Substitutions in a minibinder directed against a DUF968 domain protein

The target was a DUF968 domain-containing protein from Aeromonas.

Target sequence: MAELRGRIKAKPVVKAIDPEPPMLHIPRPKMKRWESANYLAFVRQLPCVVTGQTDGIEAHHVVGHGLSVMGSKTHDLMAFPLCHQAHMELHNNGWQRWEQAHGSQLDHVAMTLNKAAGLGVFG

Starting binder sequence: MSPEEKIEQIRDLKMTLNILLKSGSVSEANKEMSKRIFIKSLKKQKAKSPPEVQREIDRFIALLRSH

Here is the predicted structure of the unmutated complex.
């Protein structure tokens, strides 16, 4: 907390970036999630985006970016493949540091969706 | 799923996709492909949907095309 606050005070350009904290203070209604067991099964057949391994793949739903409601996962279409170790790394280090090392979760989702072309994403 | 519930889901998906498409951390190539995939899927779903759901699908397609 204090380190982030110090960095923010050092940069006058924060006007456009600071709104992320206001999103944390604004109540969000519960989403009507798009759910697809078939899509998640497809995701689990893909290589981990971090290691390239094909064994033990979990479908990880994006966290952060204004997409997760407290206590809820986002849509199943917002999942991408991670091995257990990479999934735990994301959980342990937090998504922001994880993304610095491994790329944006949103870009990984977009790539995963592109591989799923023709799966009938909306049912 | 009732048409009302489907409309809610489509609106939530539209909001979610807008966040992805506005993100500076998603490559332009991936954004473009994602738009094409979603438009194709939405058109397929529209053909199976009652008029009130069709109108909401059209709004989603319009959003995707605006990016």
């Amino acid at each position: 907390m204090a380190e982030l606050r110090g960095r923010i005070k050092a940069k006058p350009v924060v006007k456009a970036i600071d709104p992320e904290p206001p999103m944390l203070h604004i109540p969000r209604p519960k989403m009507k999630r798009w759910e697809s067991a078939n899509y998640l099964a497809f995701v689990r057949q893909l290589p981990c985006v971090v290691t390239g391994q094909t064994d033990g793949i979990e479908a990880h739903h994006v966290v952060g970016h204004g997409l997760s409601v407290m206590g809820s996962k986002t849509h199943d279409l917002m999942a991408f493949p991670l091995c257990h170790q990479a999934h735990m790394e994301l959980h342990n280090n937090g998504w922001q540091r994880w993304e610095q090392a491994h790329g944006s979760q949103l870009d990984h989702v977009a790539m995963t969706l592109n591989k799923a072309a023709g799966l009938g994403v909306f049912g | 799923m009732s048409p009302e519930e489907k409309i809610e889901q489509i609106r939530d998906l539209k909001m979610t996709l807008n966040i992805l498409l506005k993100s500076g951390s998603v490559s332009e190539a991936n954004k473009e492909m994602s738009k094409r995939i979603f438009i194709k899927s939405l058109k397929k779903q529209k053909a199976k949907s009652p008029p009130e759901v069709q109108r909401e699908i059209d709004r989603f397609i319009a959003l995707l095309r605006s990016h």

All structures and changes in binding were predicted by computation, and none was confirmed by measurement.

The first variant combined L17F, L42D and K48V. Binder L42 had rested against target F122, while L17 and K48 had no stable contacts. With these substitutions, the binder was predicted to be a far looser partner than the incumbent, the best design so far. No reliable bound arrangement emerged. A charged aspartate beside an aromatic ring was a plausible liability, but the three effects could not be separated.

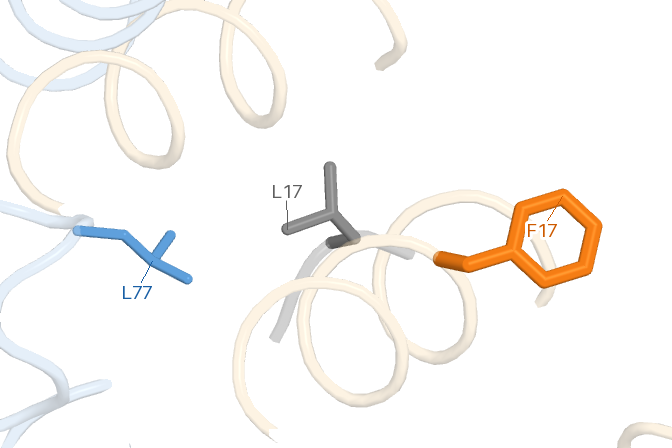
L17F is shown near target L77, with the old side chain gray, the new one orange and target residues blue. Each close-up shows one of several predicted models, with close polar atoms joined by dashes; the text counts only contacts that most of the models share.

L13N, V26Y and I37K came next. Binder L13, in the first helix, had touched target W34, H75, L77 and F122; V26, in the loop, had met target L106 and D107; and I37, in the second helix, had met target N114 and A117. The variant was predicted to bind far less tightly than the incumbent. It could not be placed with confidence, perhaps because three nonpolar contact residues had become more polar or bulkier at once.

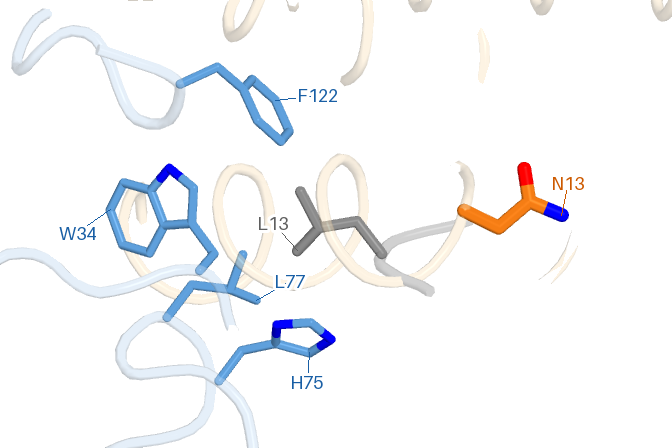
L13N is shown with target W34, H75, L77 and F122.

S41N replaced a serine in the second helix that lay against target F122. With it, the binder was expected to bind less avidly. The asparagine only grazed target G118, L119, G120 and F122, the binder shifted, and its D12 lost a hydrogen bond to the backbone of target K32. The larger amide probably fitted this surface poorly.

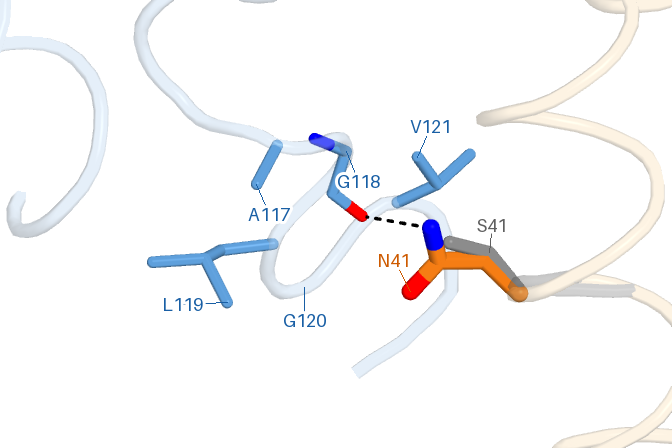
S41N is shown with target residues A117 through V121.

E5W, S25T and V26Q were tried together. Binder E5 had brushed target K32, S25 had hydrogen-bonded to target S104, and V26 had met target L106 and D107. Once these were introduced, the modelled partnership was far looser. W5 reached target P29 and K32, and T25 bonded to target D107, but Q26 made only glancing contacts. The binder moved, and its S27 and N30 lost their hydrogen bonds to D107, suggesting that the loop had been unseated.

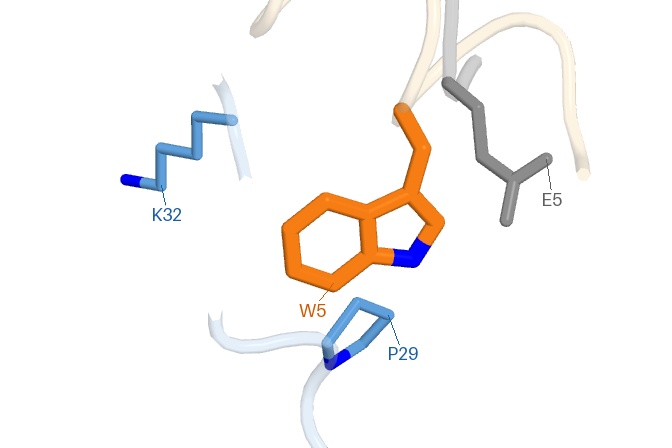
E5W is shown with target P29 and K32.

Another variant carried L13V, V26Y and S34M. Binder L13 and V26 had the contacts already described, and S34 had skimmed target A110, L113 and N114. Predicted binding was far weaker than the incumbent's, and no dependable complex was obtained. Valine may have underfilled the leucine's site, or the larger residues may have crowded the target.

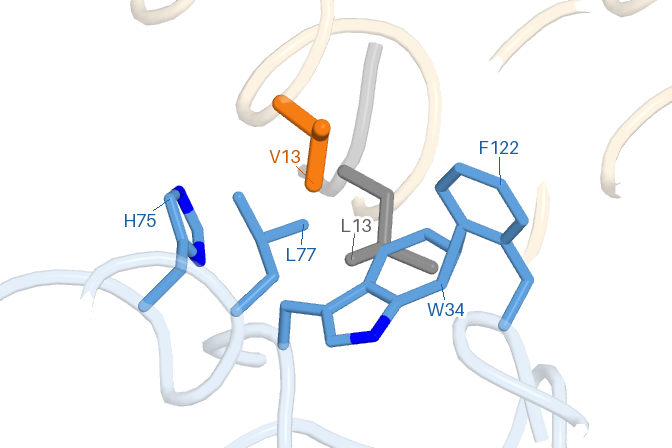
L13V is shown with target W34, H75, L77 and F122.

S25N altered only the loop serine that bonded to target S104. With this substitution, the binder was expected to bind more avidly, and the variant became the incumbent. N25 lay against target V14 and A16 and hydrogen-bonded to the backbone of target K15 and A16. The reach of its amide, which can both donate and accept hydrogen bonds, apparently outweighed the loss of contact between binder F38 and S41 and target F122.

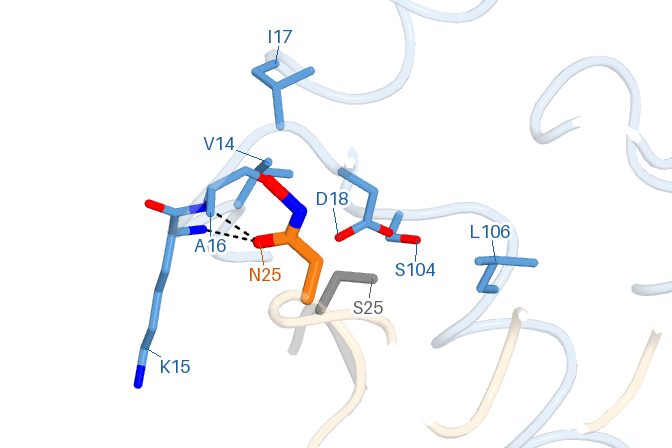
S25N is shown with target residues V14 through D18, S104 and L106.

G24K replaced a loop glycine whose backbone bonded to target D18. With lysine engineered in, the binder was predicted to be an essentially unchanged partner, and the incumbent stayed. K24 found no lasting contact, but the binder shifted and its I37 gained target L113, which may have offset the lost bond.

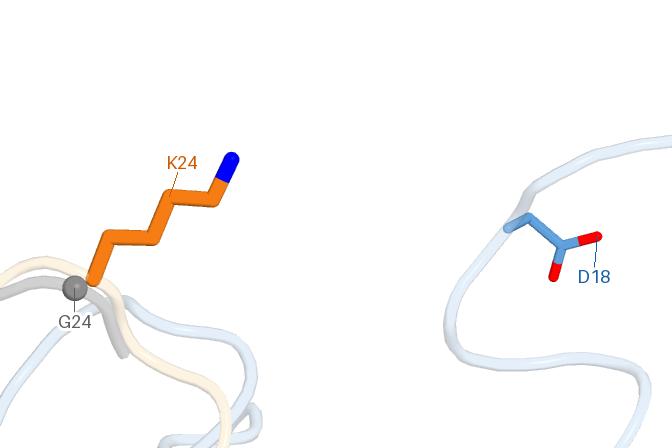
G24K is shown with target D18.

M15S, S23E and S27H followed. Binder M15 had no stable contact, S23 had bonded to target D18, and the backbone of S27 had bonded to target D107. This variant was computed to bind about as tightly as the incumbent and was not kept. S15 remained free, E23 met target L106, and H27 added a bond to D107 while retaining the backbone one. Binder N30 lost its contact with target A110 and its bond to target N114, so gains and losses perhaps cancelled.

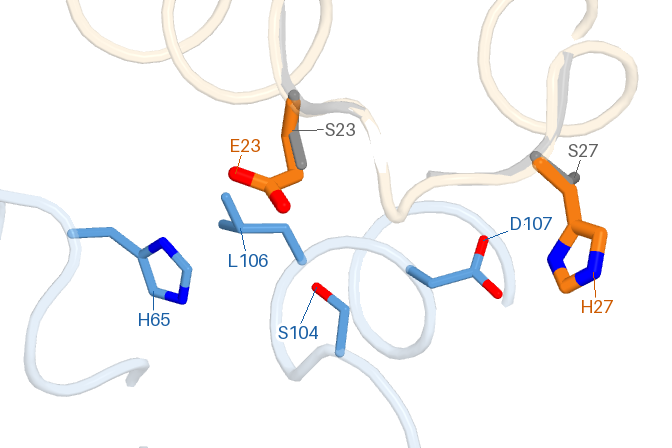
S23E and S27H are shown with target H65, S104, L106 and D107.

R11F, D12I and F38A were then combined. Binder R11 had no regular partner, D12 had bonded to target H75, and F38 had touched target L77. The resulting binder was expected to bind less avidly. F11 grazed target L24, I12 lay against target H75 and L77 with no hydrogen bond, and A38 made no stable contact. The binder shifted, drawing its L13 away from target W34 and H75. Losing either the aromatic ring or the polar bond could have contributed.

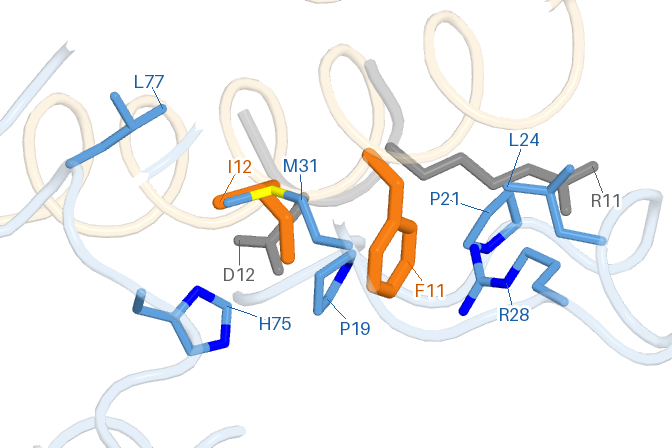
D12I and R11F are shown with nearby target residues including L24, H75 and L77.

The next substitutions were Q9R, L20F and M33I. Binder Q9 had touched target K32 and W34 and bonded to the backbone of target R33, L20 had met target A110, and M33 had met target N114. Together they gave a far looser partner in the prediction. R9 made only faint contacts, possibly repelled by the basic K32 and R33, while I33 kept N114. F20 spread across target M78, L106, V109 and A110, but the binder moved and its N30 lost the bond to N114. Wider contact at one site did not ensure a better overall fit.

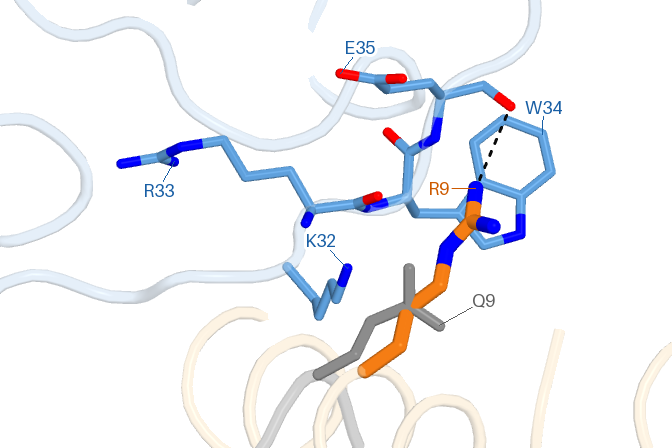
Q9R is shown with target K32, R33, W34 and E35.

K44F changed a lysine of the second helix that had no stable target contact. The variant was predicted to bind less tightly than the incumbent. F44 found no partner either, and binder Q9 gained a bond to the backbone of target K32, so the contacts did not explain the decline.

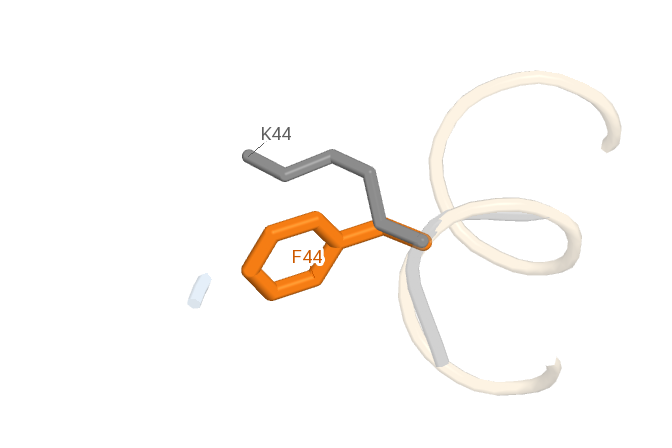
K44F is shown, with no target residue close enough to draw.

N25T replaced the binder asparagine that engaged target V14, K15 and A16. With threonine, the binder was expected to hold the target less avidly. T25 bonded to target S104 instead, and binder S41 regained target F122, much as in the starting design. This supported the inference that a short hydroxyl side chain could not substitute for the amide.

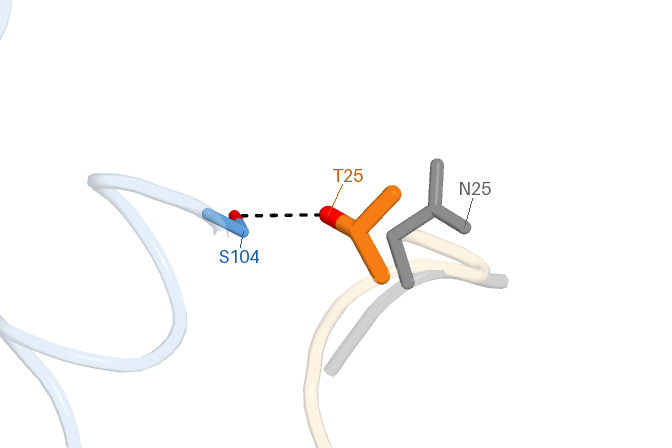
N25T is shown with target S104.

V26E changed only the loop valine that rested on target L106 and D107. The target was predicted to find this binder a far looser partner, and no credible bound arrangement was found. Glutamate would have removed a nonpolar contact and brought a negative charge near D107. Since the tyrosine and glutamine variants had also fared very poorly, albeit with other substitutions, the site seemed to need a compact hydrophobic residue.

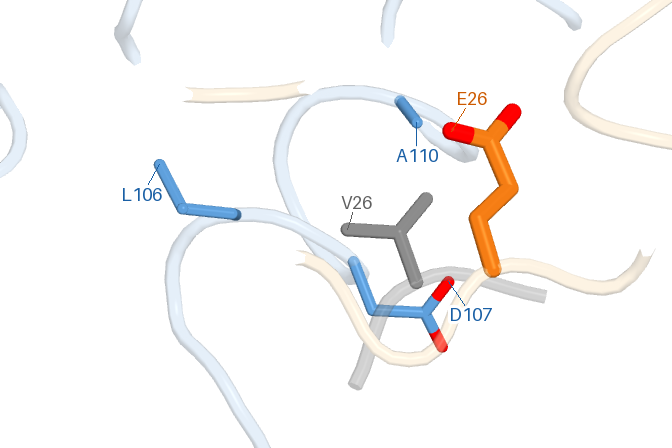
V26E is shown with target L106, D107 and A110.

M15Q altered a methionine in the first helix with no lasting target contact. Computed binding was weaker than the incumbent's. Q15 likewise had no partner, and although the binder shifted, the contacts offered no clear cause.

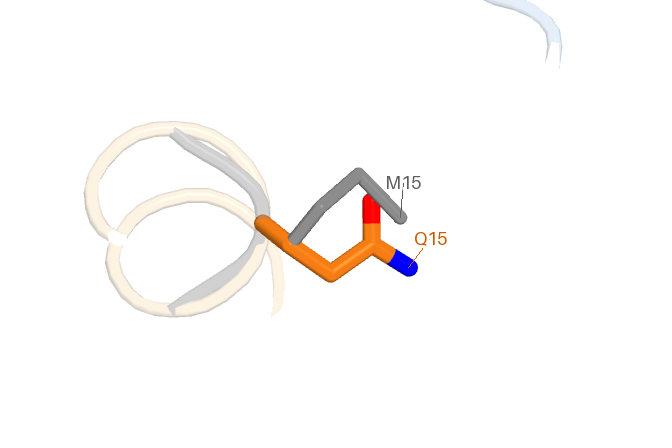
M15Q is shown, with no target residue near enough to appear.

M15H replaced the same unengaged methionine. With histidine, the binder was expected to bind much as before, and the incumbent was retained. H15 brushed target G66, and binder F38 and S41 recovered target F122 without evident benefit. Position 15 appeared to offer little direct grip.

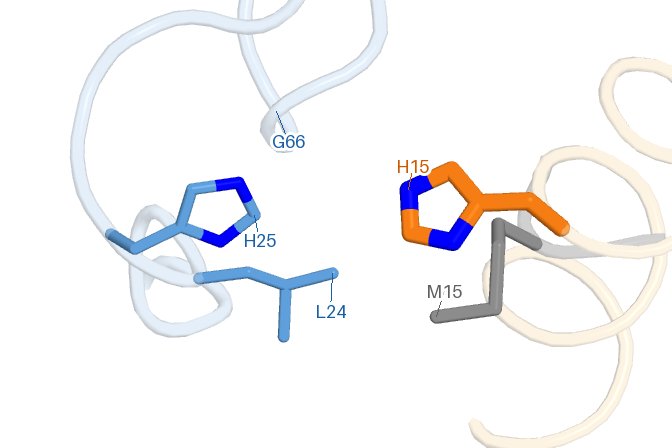
M15H is shown with target L24, H25 and G66.

D12E, G24K and Q45M were introduced together. Binder D12 had bonded to target H75, the G24 backbone had bonded to target D18, and Q45, in the second helix, had no stable contact. They made the binder a far tighter predicted partner, and all three passed into the new incumbent. E12 lay against target W34 and bonded to target T74, M45 met target F122 and G123, and K24 remained free.

The binder also shifted, bringing its M1 and E5 onto target W34 and its T16 onto target L77, while its L13 left target W34 and H75. Because G24K alone had been neutral, the gain probably came from the longer reach of glutamate, the nonpolar contact of methionine, or the combination.

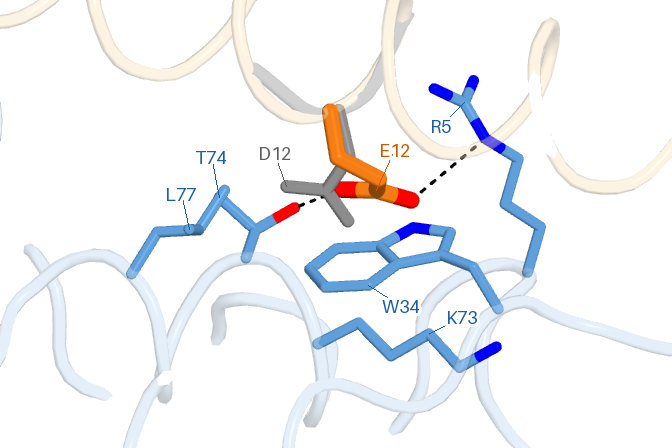
D12E is shown with target R5, W34, K73, T74 and L77.

N25D, S34D and F38V were tested on this background. Binder N25 now bonded to target H65 and S104 and touched target L106, S34 bonded to target N114, and F38 lay against target L113, A117 and F122. The variant was predicted to bind less tightly than the incumbent. Both aspartates preserved their predecessors' contacts, but V38 merely skimmed A117, and binder M1 and E5 lost target W34. The missing ring was a likely cause, although the added charges could not be excluded.

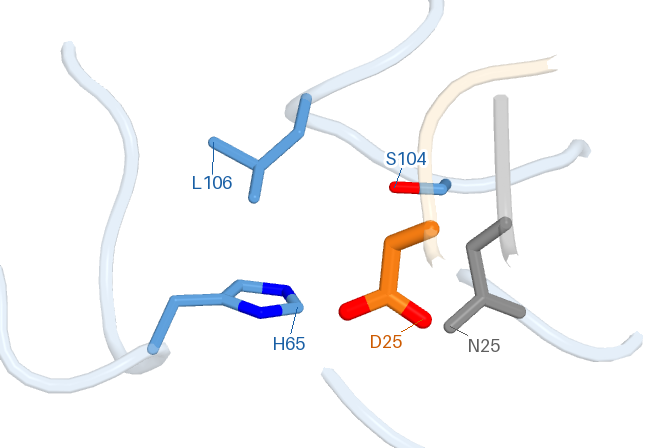
N25D is shown with target H65, S104 and L106.

E5W was tried alone, with binder E5 now lying against target K32, R33 and W34. The binder was expected to bind about as avidly as before, and the substitution was not adopted. W5 touched the same residues, suggesting that the larger ring added little there.

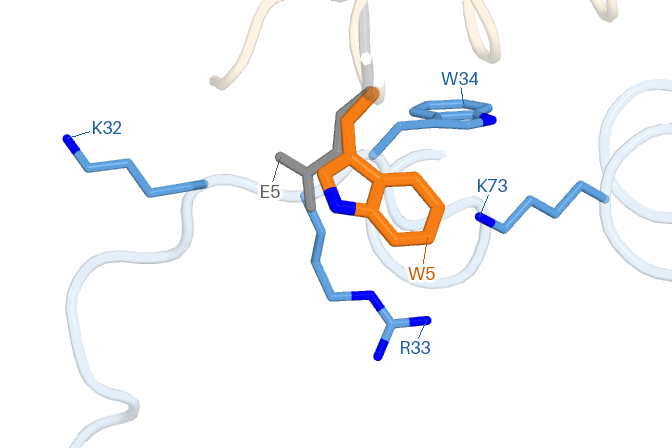
E5W is shown with target K32, R33, W34 and K73.

The best design overall carried D12E, G24K, S25N and Q45M. It was predicted to bind far more tightly than the starting design, with a confidently modelled interface.

Final binder sequence: MSPEEKIEQIRELKMTLNILLKSKNVSEANKEMSKRIFIKSLKKMKAKSPPEVQREIDRFIALLRSH

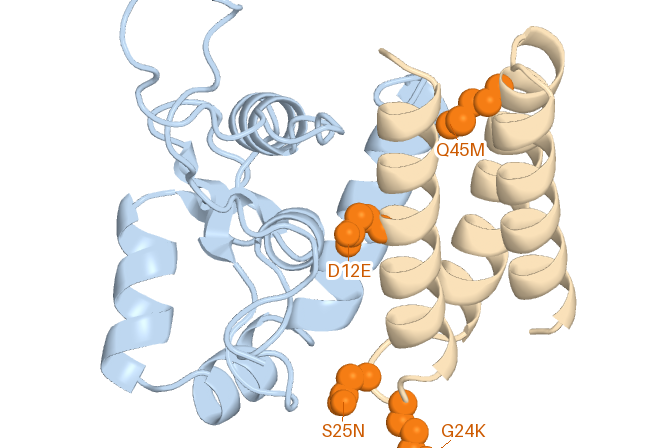
The final complex is shown with the target pale blue, the binder pale orange and side chains that differ from the start as orange spheres.

The predictions favored hydrophobic side chains at binder positions 13, 20, 37, 38 and 45, covering target L77, M78, A110, L113, A117 and F122. Leucines at 13 and 20, isoleucine at 37, phenylalanine at 38 and methionine at 45 served this role, although none was tested alone. In the loop, the clearest preferences were asparagine over serine or threonine at 25 and a compact valine at 26, against target L106. Polar residues completed the interface: binder E12 bonded to target T74, E8 formed a salt bridge with target R33, S27 and N30 bonded to target D107, and S34 bonded to target N114.

The predictions disfavored glutamate at binder position 26 and asparagine at 41 and, less certainly, smaller residues at 13 or 38, arginine at 9 and aspartate at 42. Single substitutions at 5, 15, 24 and 44 brought no predicted gain, and some cost predicted affinity even where the side chain did not touch the target.